Shaping a nanobody against a YdhG-like protein

A tryptophan in a surface loop is the most distinctive residue of this site on the target, a YdhG-like domain-containing protein. Beside it lie an arginine, strands bearing hydrophobic and aromatic side chains, and a loop with a histidine. The binder is a nanobody. All structures and binding outcomes here are computed predictions, and none comes from an assay.

Target sequence: MTVNSIAEYIDQYDGEVQQRLLTVYELIRSAAPHTAVESISWRMPTFKLDTEPLFFFTAAKRHISFYPTAEVIAHFDSDLDGYGTTEHAIQFPHNAPLPIELIRQIIDWRLQQLPSGNS

Starting nanobody: QVQLQESGGGLVQPGGSLRLSCAASGSISSVLLYGWYRQAPGKQREPVAISYPDGSIYYAEPVKGRFTISRDNAQNKVYLQMNSLKPEDTAVYYCWLMNSYYFRESWGQGTQVTVSS

Structure prediction before any mutation:
Amino acid sequence: MTVNSIAEYIDQYDGEVQQRLLTVYELIRSAAPHTAVESISWRMPTFKLDTEPLFFFTAAKRHISFYPTAEVIAHFDSDLDGYGTTEHAIQFPHNAPLPIELIRQIIDWRLQQLPSGNS
Amino acid sequence: QVQLQESGGGLVQPGGSLRLSCAASGSISSVLLYGWYRQAPGKQREPVAISYPDGSIYYAEPVKGRFTISRDNAQNKVYLQMNSLKPEDTAVYYCWLMNSYYFRESWGQGTQVTVSS
């Protein structure tokens, strides 16, 4: 089935996983500028600003995968002790609480790195 | 920034095969996504095959079972094996990747594939 929006993507899940996806979505949406565009790109929930991807996130069987860029992951290395990380993603296990404040700090850091919107 | 250079395109009869190759100027072991797109005349560029970080692969429906993506990390190359080619596969094929660092995309210049009897 083709999924055309983040809402449709999230609707494919139920229970705790759906609520965790909603939480990640809301954390990004509330921090991102109103001009940031939500979409499904490369079959992943995506936020973009000025056509540039800011974040991806997905649900896996045992975790949420959050993609804030490798540079951001490296910056938060010591704060991510206790979570699975790859070069690409932070993994938030479904069987543990989402670290809301840490996720917000990661989102805010990524957003602060963006170039000014005016020339 | 990784530069991509395609090779292996050309003219082939229906039912034939081609193997596209894409040489990358740097390591591809850490890219987030990589794959192939194509653009037929008068149409929008479309994904043909995309490899994801979890090892799964997307293939466009018209090419499933006929096309196979692969890569060689030691040589920094990505391949597209195209079998049972049809006239509707005629397009410019582009190698593409997205790195994990800042989500930058890199595109090759494209290679023409023409399937004609």

Residues are numbered sequentially along each chain, without an antibody scheme. Each round applies mutations to the best nanobody so far, called the template, and compares the variant with it.

1. Is L32E+E105S predicted to outperform the template? No, it falls far short, and the model cannot place it reliably. The binder's Leu32, in CDR1, normally rests against the target's Phe56, Tyr67 and His88, while Glu105, in CDR3, lies against the target's Trp42. A charge among those rings is probably costly, though shortening residue 105 may also contribute.

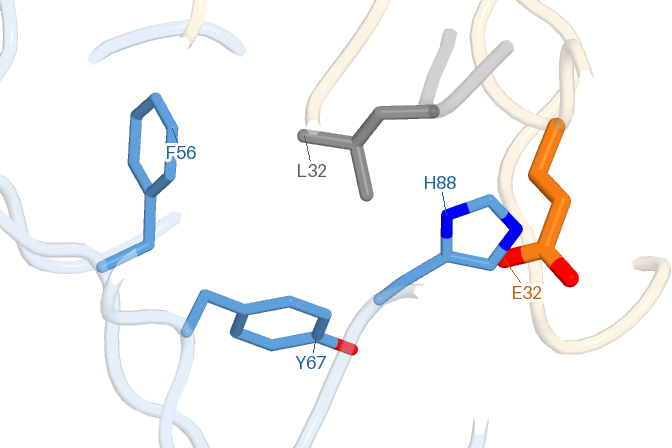
L32E laid onto the template's pose near the target's Phe56, Tyr67 and His88, with the old side chain gray, the new one orange and target residues blue. Here and below, any dashes link polar atoms that lie close in one sampled model; the text follows the consensus of the predictions, so the two can differ.

2. Does Y101G reduce predicted affinity? Yes, it does. The binder's Tyr101, in CDR3, only grazes the target's Ala70 and Glu71, and glycine keeps similarly faint contact. Other binder residues even gain contacts, so these do not explain the loss. Glycine may make the loop too flexible.

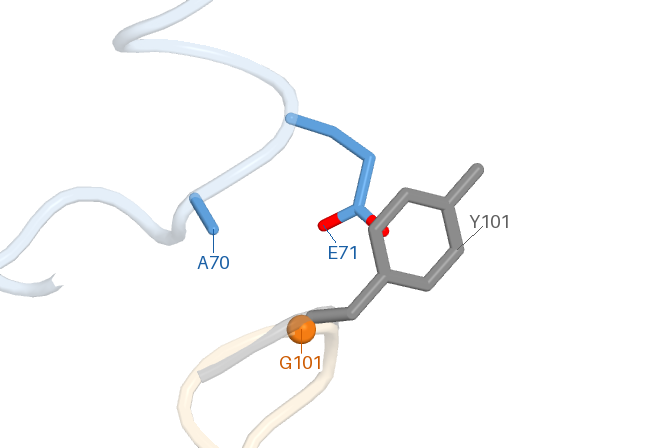
Y101G beside the target's Ala70 and Glu71.

3. Is V31D+F103D predicted to enhance affinity, reduce it or be neutral? It reduces it sharply, leaving no dependable pose. The binder's Val31, in CDR1, just brushes the target's His88, but Phe103, in CDR3, nestles among the target's Pro53, Leu54, Phe56, Tyr67, Pro68 and Thr69. Putting aspartate in this largely nonpolar pocket is the likelier cause, although the mutations are not separated.

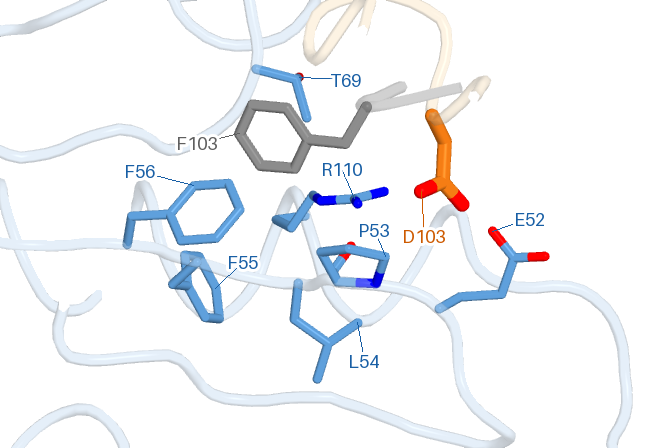
F103D laid onto the template's pose near the target's Pro53, Leu54, Phe56 and Thr69.

4. In the model, does S100I tighten or loosen the complex? It loosens it greatly, and the docking becomes uncertain. The binder's Ser100, in CDR3, hydrogen-bonds to the target's His88 and makes a backbone-to-backbone bond with Ala70. Isoleucine has no hydroxyl, and its branched bulk may keep the backbones apart.

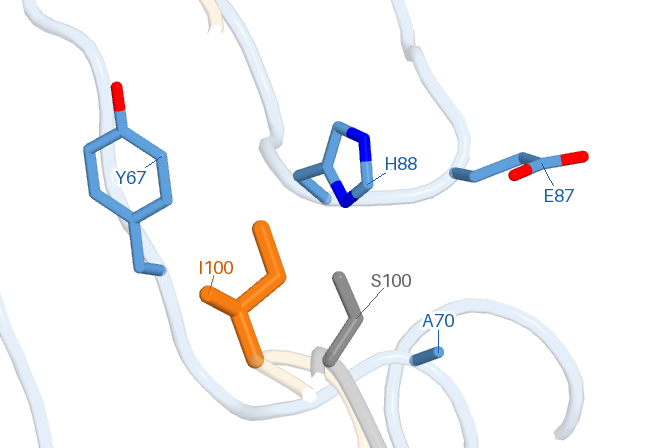
S100I laid onto the template's pose near the target's Tyr67, Ala70, Glu87 and His88.

5. Does L33F beat the template in predicted binding? Yes, and it becomes the new template. The binder's Leu33, in CDR1, touches the target's Trp42 and Met44, and phenylalanine keeps both while also reaching Phe56. The larger ring probably fills this hydrophobic patch better, outweighing losses that include the hydrogen bond from the binder's Tyr52 to the target's Trp42 backbone.

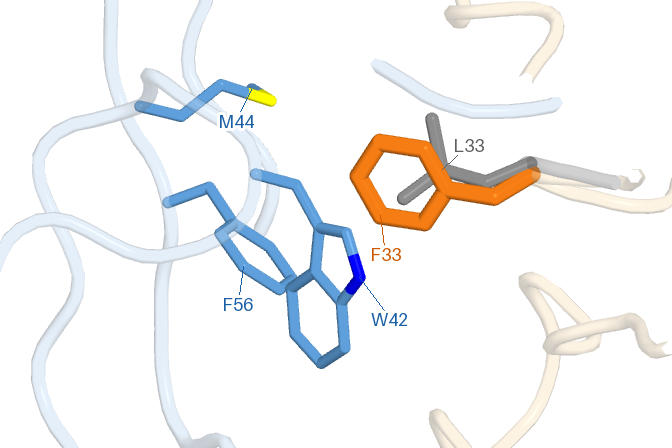
L33F against the target's Trp42, Met44 and Phe56.

6. Does P53D lower the computed affinity? Yes, by a wide margin. The binder's Pro53, in CDR2, leans on the target's Tyr67, and aspartate keeps that contact and adds a hydrogen bond. However, the binder's Val31 and Ser100 lose their backbone bonds to the target's His88 and Ala70, respectively. One new bond apparently cannot pay for this shift, or for trading a rigid, nonpolar ring for a charge.

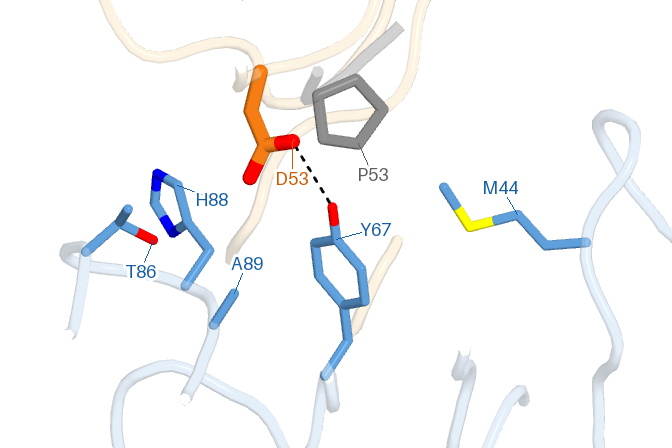
P53D near the target's Met44, Tyr67 and His88.

7. How does the model class S56Y+Y101F+F103L? As strongly affinity-reducing. The binder's residue 56, in CDR2, loses its faint touch on the target's Arg43, and Phe101 keeps the target's Glu71 but not Ala70. Leu103 still meets the target's Pro53, Phe56 and Thr69, yet misses Leu54, Tyr67 and Pro68. An underfilled pocket is a plausible cause, though no mutation is isolated.

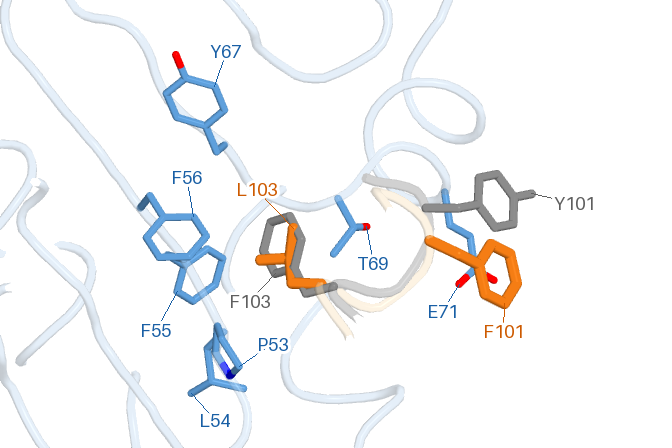
F103L and Y101F near the target's Pro53, Phe56, Tyr67, Thr69 and Glu71.

8. Is the modelled complex tighter or looser with S56N+S100G+Y102W? Much looser, with no trustworthy placement. In the template, the binder's Ser56 skims the target's Arg43 and Tyr102, in CDR3, lies against Glu71. Glycine at 100 removes the hydroxyl suited to bonding with the target's His88, but the bulkier Trp102 or Asn56 could share the blame.

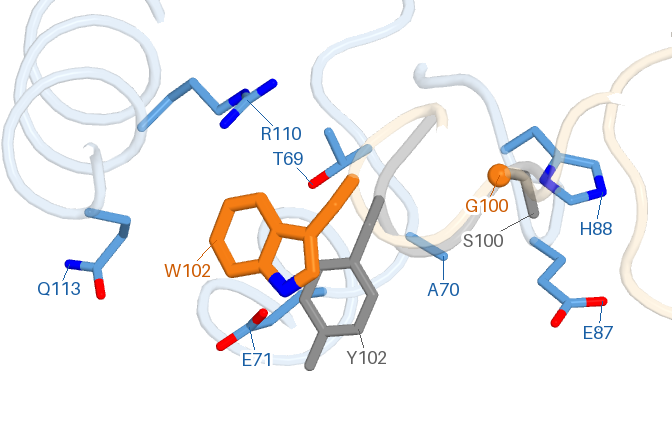
Y102W and S100G near the target's Ala70, Glu71, Glu87 and His88.

9. Is I50F expected to outperform the template? No, it is about on par, and the template stays. The binder's Ile50, in CDR2, hardly reaches the target's Trp42, whereas phenylalanine sits against it. Meanwhile the binder's Val31 loses its backbone bond to the target's His88, so gains and losses may cancel.

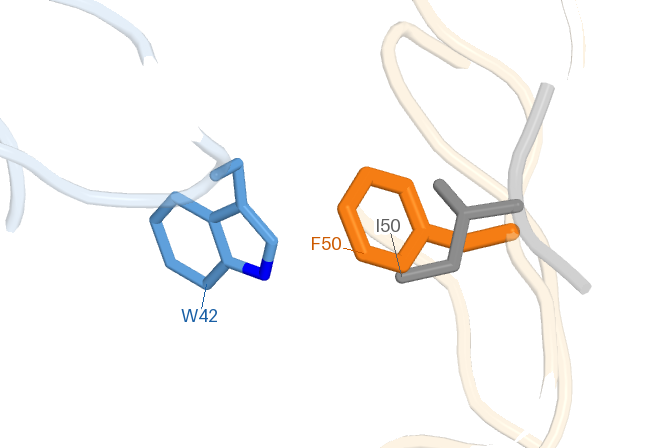
I50F beside the target's Trp42.

10. Does S29G+Y58I+S100H weaken predicted binding? Yes, severely, and the model settles on no clear pose. The binder's Ser29, in CDR1, and Tyr58, in CDR2, make only glancing contact with the target's Glu87 and Arg43, respectively. That leaves Ser100 as the main suspect: histidine can form hydrogen bonds, but may be too large beside the target's His88.

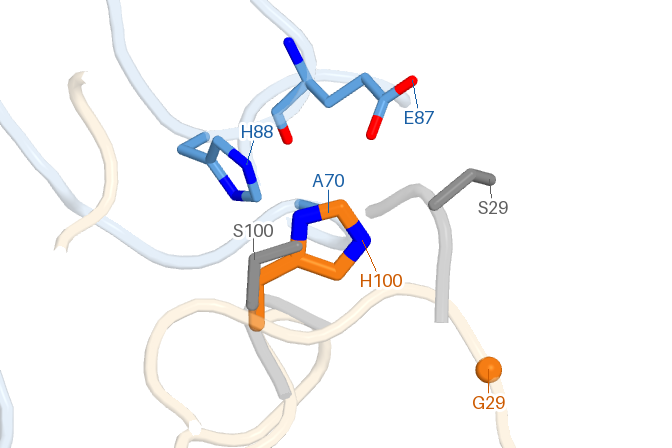
S100H and S29G near the target's Ala70, Glu87 and His88.

11. Is M98Y computed to be affinity-enhancing, affinity-reducing or neutral? Heavily affinity-reducing, with the binding position left in doubt. The binder's Met98, in CDR3, fits among the target's Trp42, Pro53 and Phe56. A flexible, nonpolar chain can bend between such rings, whereas tyrosine's rigid bulk and hydroxyl probably cannot be accommodated.

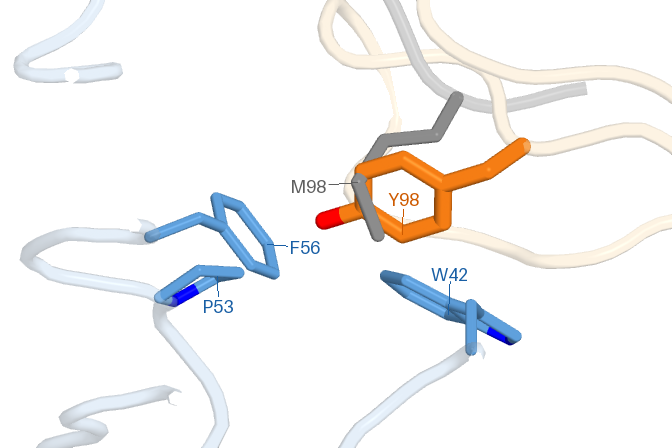
M98Y among the target's Trp42, Pro53 and Phe56.

12. Does P53Y+Y101T+F103L tighten or loosen the predicted complex? It loosens it drastically, and no reliable arrangement emerges. The binder gives up the proline that meets the target's Tyr67, the tyrosine lying over Ala70 and Glu71, and the ring that fills the pocket by Phe56. Any of these could be responsible.

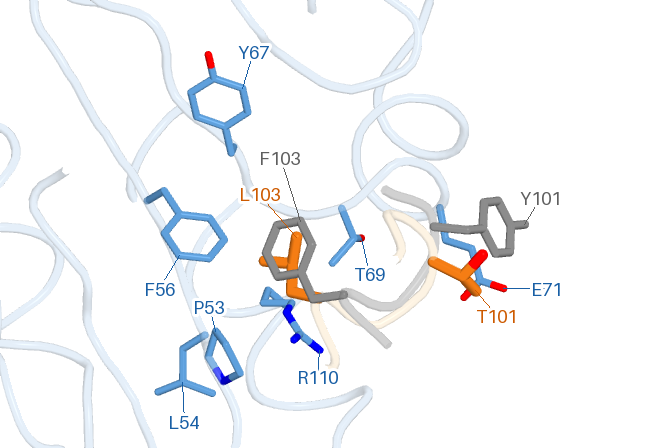
F103L and Y101T near the target's Leu54, Phe56, Tyr67, Thr69 and Glu71.

13. Does M98V surpass the template in modelled binding? No, it does far worse and cannot be docked with confidence. Valine is hydrophobic, but probably too short to span the target's Trp42, Pro53 and Phe56. Together with M98Y, this suggests that the spot needs methionine's combination of reach and flexibility.

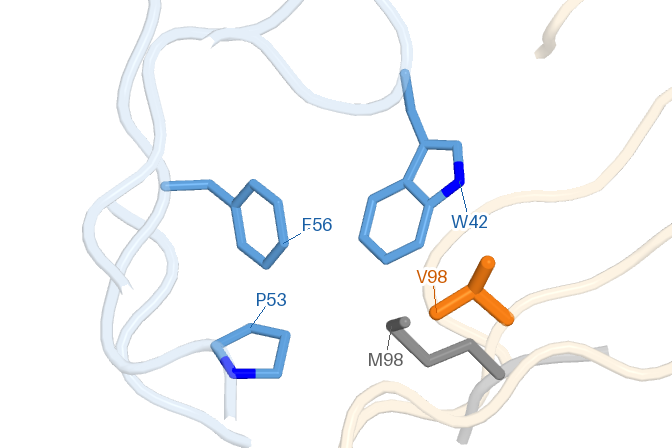
M98V among the target's Trp42, Pro53 and Phe56.

14. Does Y58R+Y101R reduce predicted affinity? No, it raises it, and both mutations join the template. The binder's Arg101 stays against the target's Glu71 and gains a backbone-mediated hydrogen bond to Thr69. Arg58 lies closer along the target's Arg43 than tyrosine did, despite their like charges, while the binder's Phe33 slips off the target's Phe56. A positive charge near Glu71 may help, but neither mutation is tried alone.

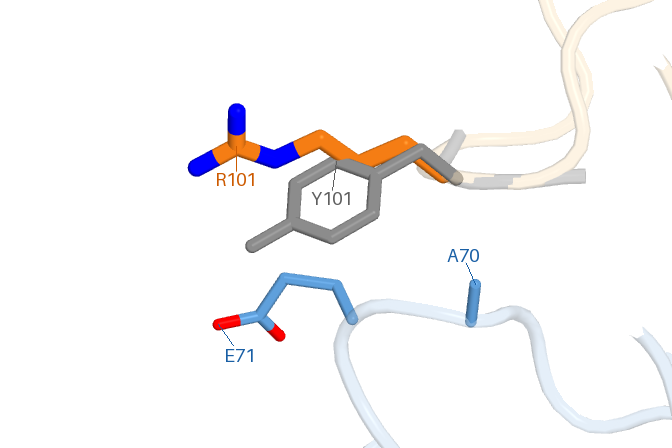
Y101R beside the target's Ala70 and Glu71.

15. Where does S29N+I50F+Y52R fall in predicted affinity? It is affinity-enhancing and becomes the template. The binder's Asn29 makes no lasting contact, but Phe50 lies against the target's Trp42 and Arg43. In CDR2, Arg52 replaces tyrosine's packing on those residues with hydrogen bonds to both their backbones, and the binder's Phe33 regains the target's Phe56. Since I50F alone was neutral earlier, Phe50 and Arg52 may work together to hold this loop, though their shares are unresolved.

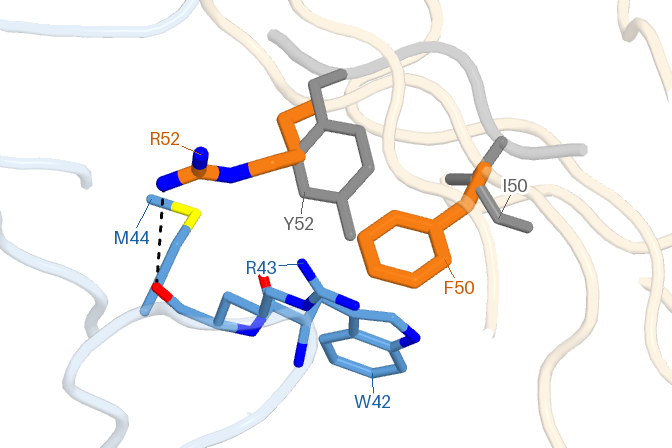
Y52R and I50F by the target's Trp42, Arg43 and Met44.

16. In the model, does W96V+E105F make the complex tighter or looser? Far looser. The binder's Trp96, in CDR3, presses against the target's Trp42, and valine loses that contact. Phe105 meets the target's Trp42 and Pro53, where glutamate had little contact, but the binder's Arg52 and Ser100 lose bonds to the backbones of the target's Arg43 and Glu87, respectively. The new ring apparently does not substitute for the lost one.

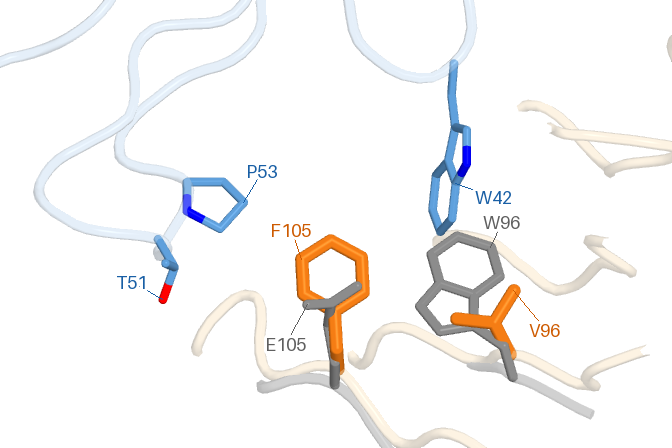
E105F and W96V near the target's Trp42, Thr51 and Pro53.

17. Is F33Y predicted to bind better than the template? No, much worse, and its pose is unresolved. The only addition is a hydroxyl on the binder ring that touches the target's Trp42, Met44 and Phe56. This nonpolar patch probably offers it neither room nor a bonding partner.

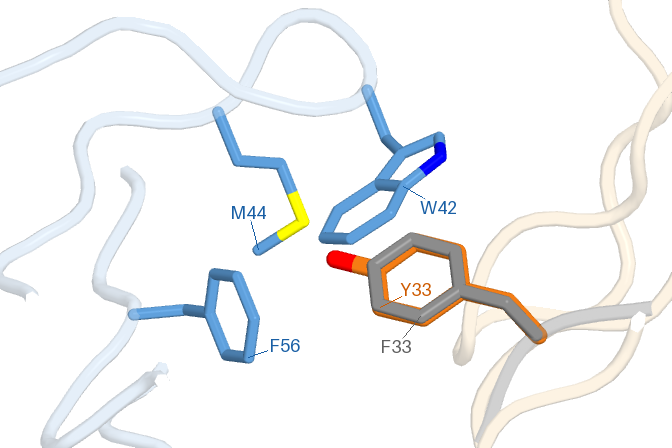
F33Y against the target's Trp42, Met44 and Phe56.

18. Does R52A+P53T+S100I lower the expected affinity? Yes, steeply, with no convincing docking. Alanine cannot make the side-chain bonds of the binder's Arg52 to the target's loop, and threonine replaces a proline now touching the target's Met44, Tyr67 and His88. S100I was already very damaging alone, so little can be concluded about the other two.

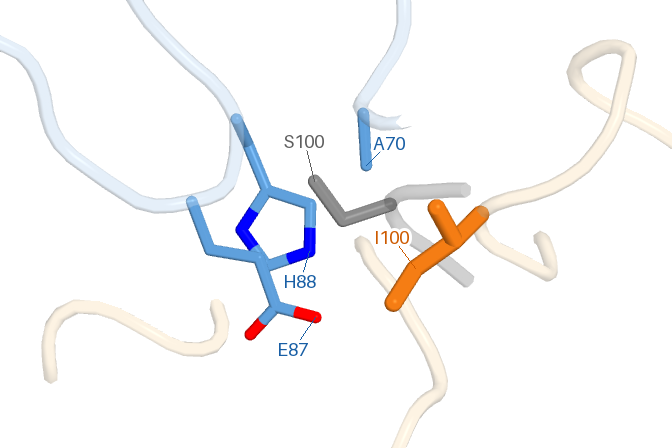
S100I near the target's Ala70, Glu87 and His88.

19. Does the model class F50V as enhancing, reducing or neutral? Affinity-reducing. The binder's Val50 still touches the target's Trp42 but no longer Arg43. The binder's Arg52 also loses its bond to the target's Arg43 backbone, and Met98 parts from the target's Trp42. In this template, the larger ring seems to support its neighbours.

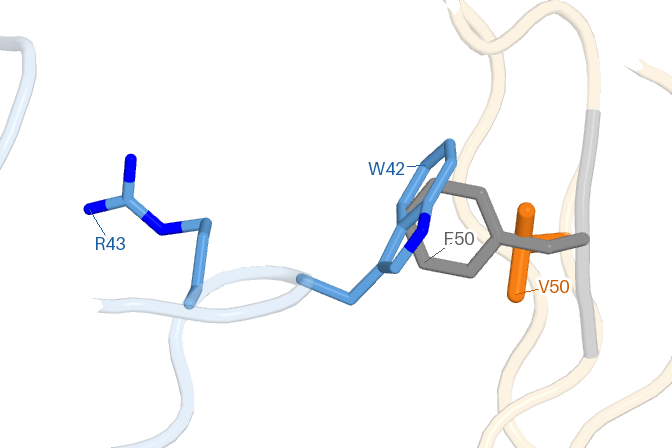
F50V beside the target's Trp42 and Arg43.

The best design is the template from round 15, which carries S29N+L33F+I50F+Y52R+Y58R+Y101R. Its predicted binding is far better than the starting nanobody's, and its interface is modelled with confidence.

Final nanobody: QVQLQESGGGLVQPGGSLRLSCAASGSINSVLFYGWYRQAPGKQREPVAFSRPDGSIRYAEPVKGRFTISRDNAQNKVYLQMNSLKPEDTAVYYCWLMNSRYFRESWGQGTQVTVSS

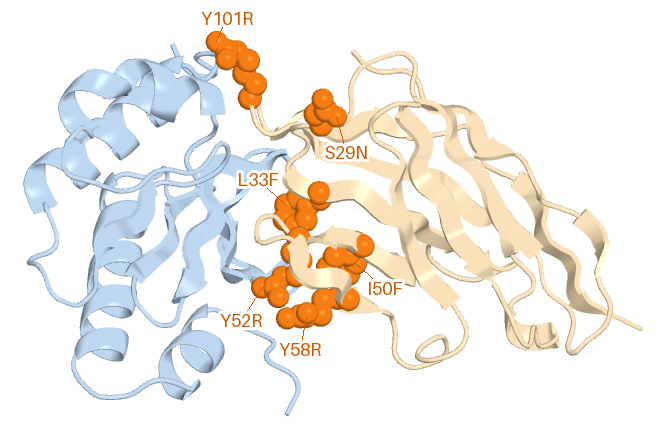
The whole final complex, with the target pale blue, the binder pale orange and the side chains that differ from the start as orange spheres.

What does this target want from a binder? The predictions favor enclosing its Trp42 with the binder's Phe33, Phe50, Trp96 and Met98, with Tyr37 supplying a hydrogen bond. On the target's Phe56 and Tyr67 face, they favor nonpolar binder residues: Leu32, Pro53 and the pocket-filling Phe103. At the polar edges, they favor the binder's small Ser100 bonding to the target's Ala70, Glu87 and His88, Arg52 bonding to the Trp42 and Arg43 backbone, and Arg101 beside Glu71, although these arginines improve the design only in combinations.

They disfavor a hydroxyl at binder position 33, a rigid ring or short branch at 98, aspartate at 53, isoleucine at 100, glycine at 101 and valine at 50. Combined mutations also argue, less firmly, against acidic residues at 32 or 103, smaller side chains at 96 or 103, and other replacements for Ser100.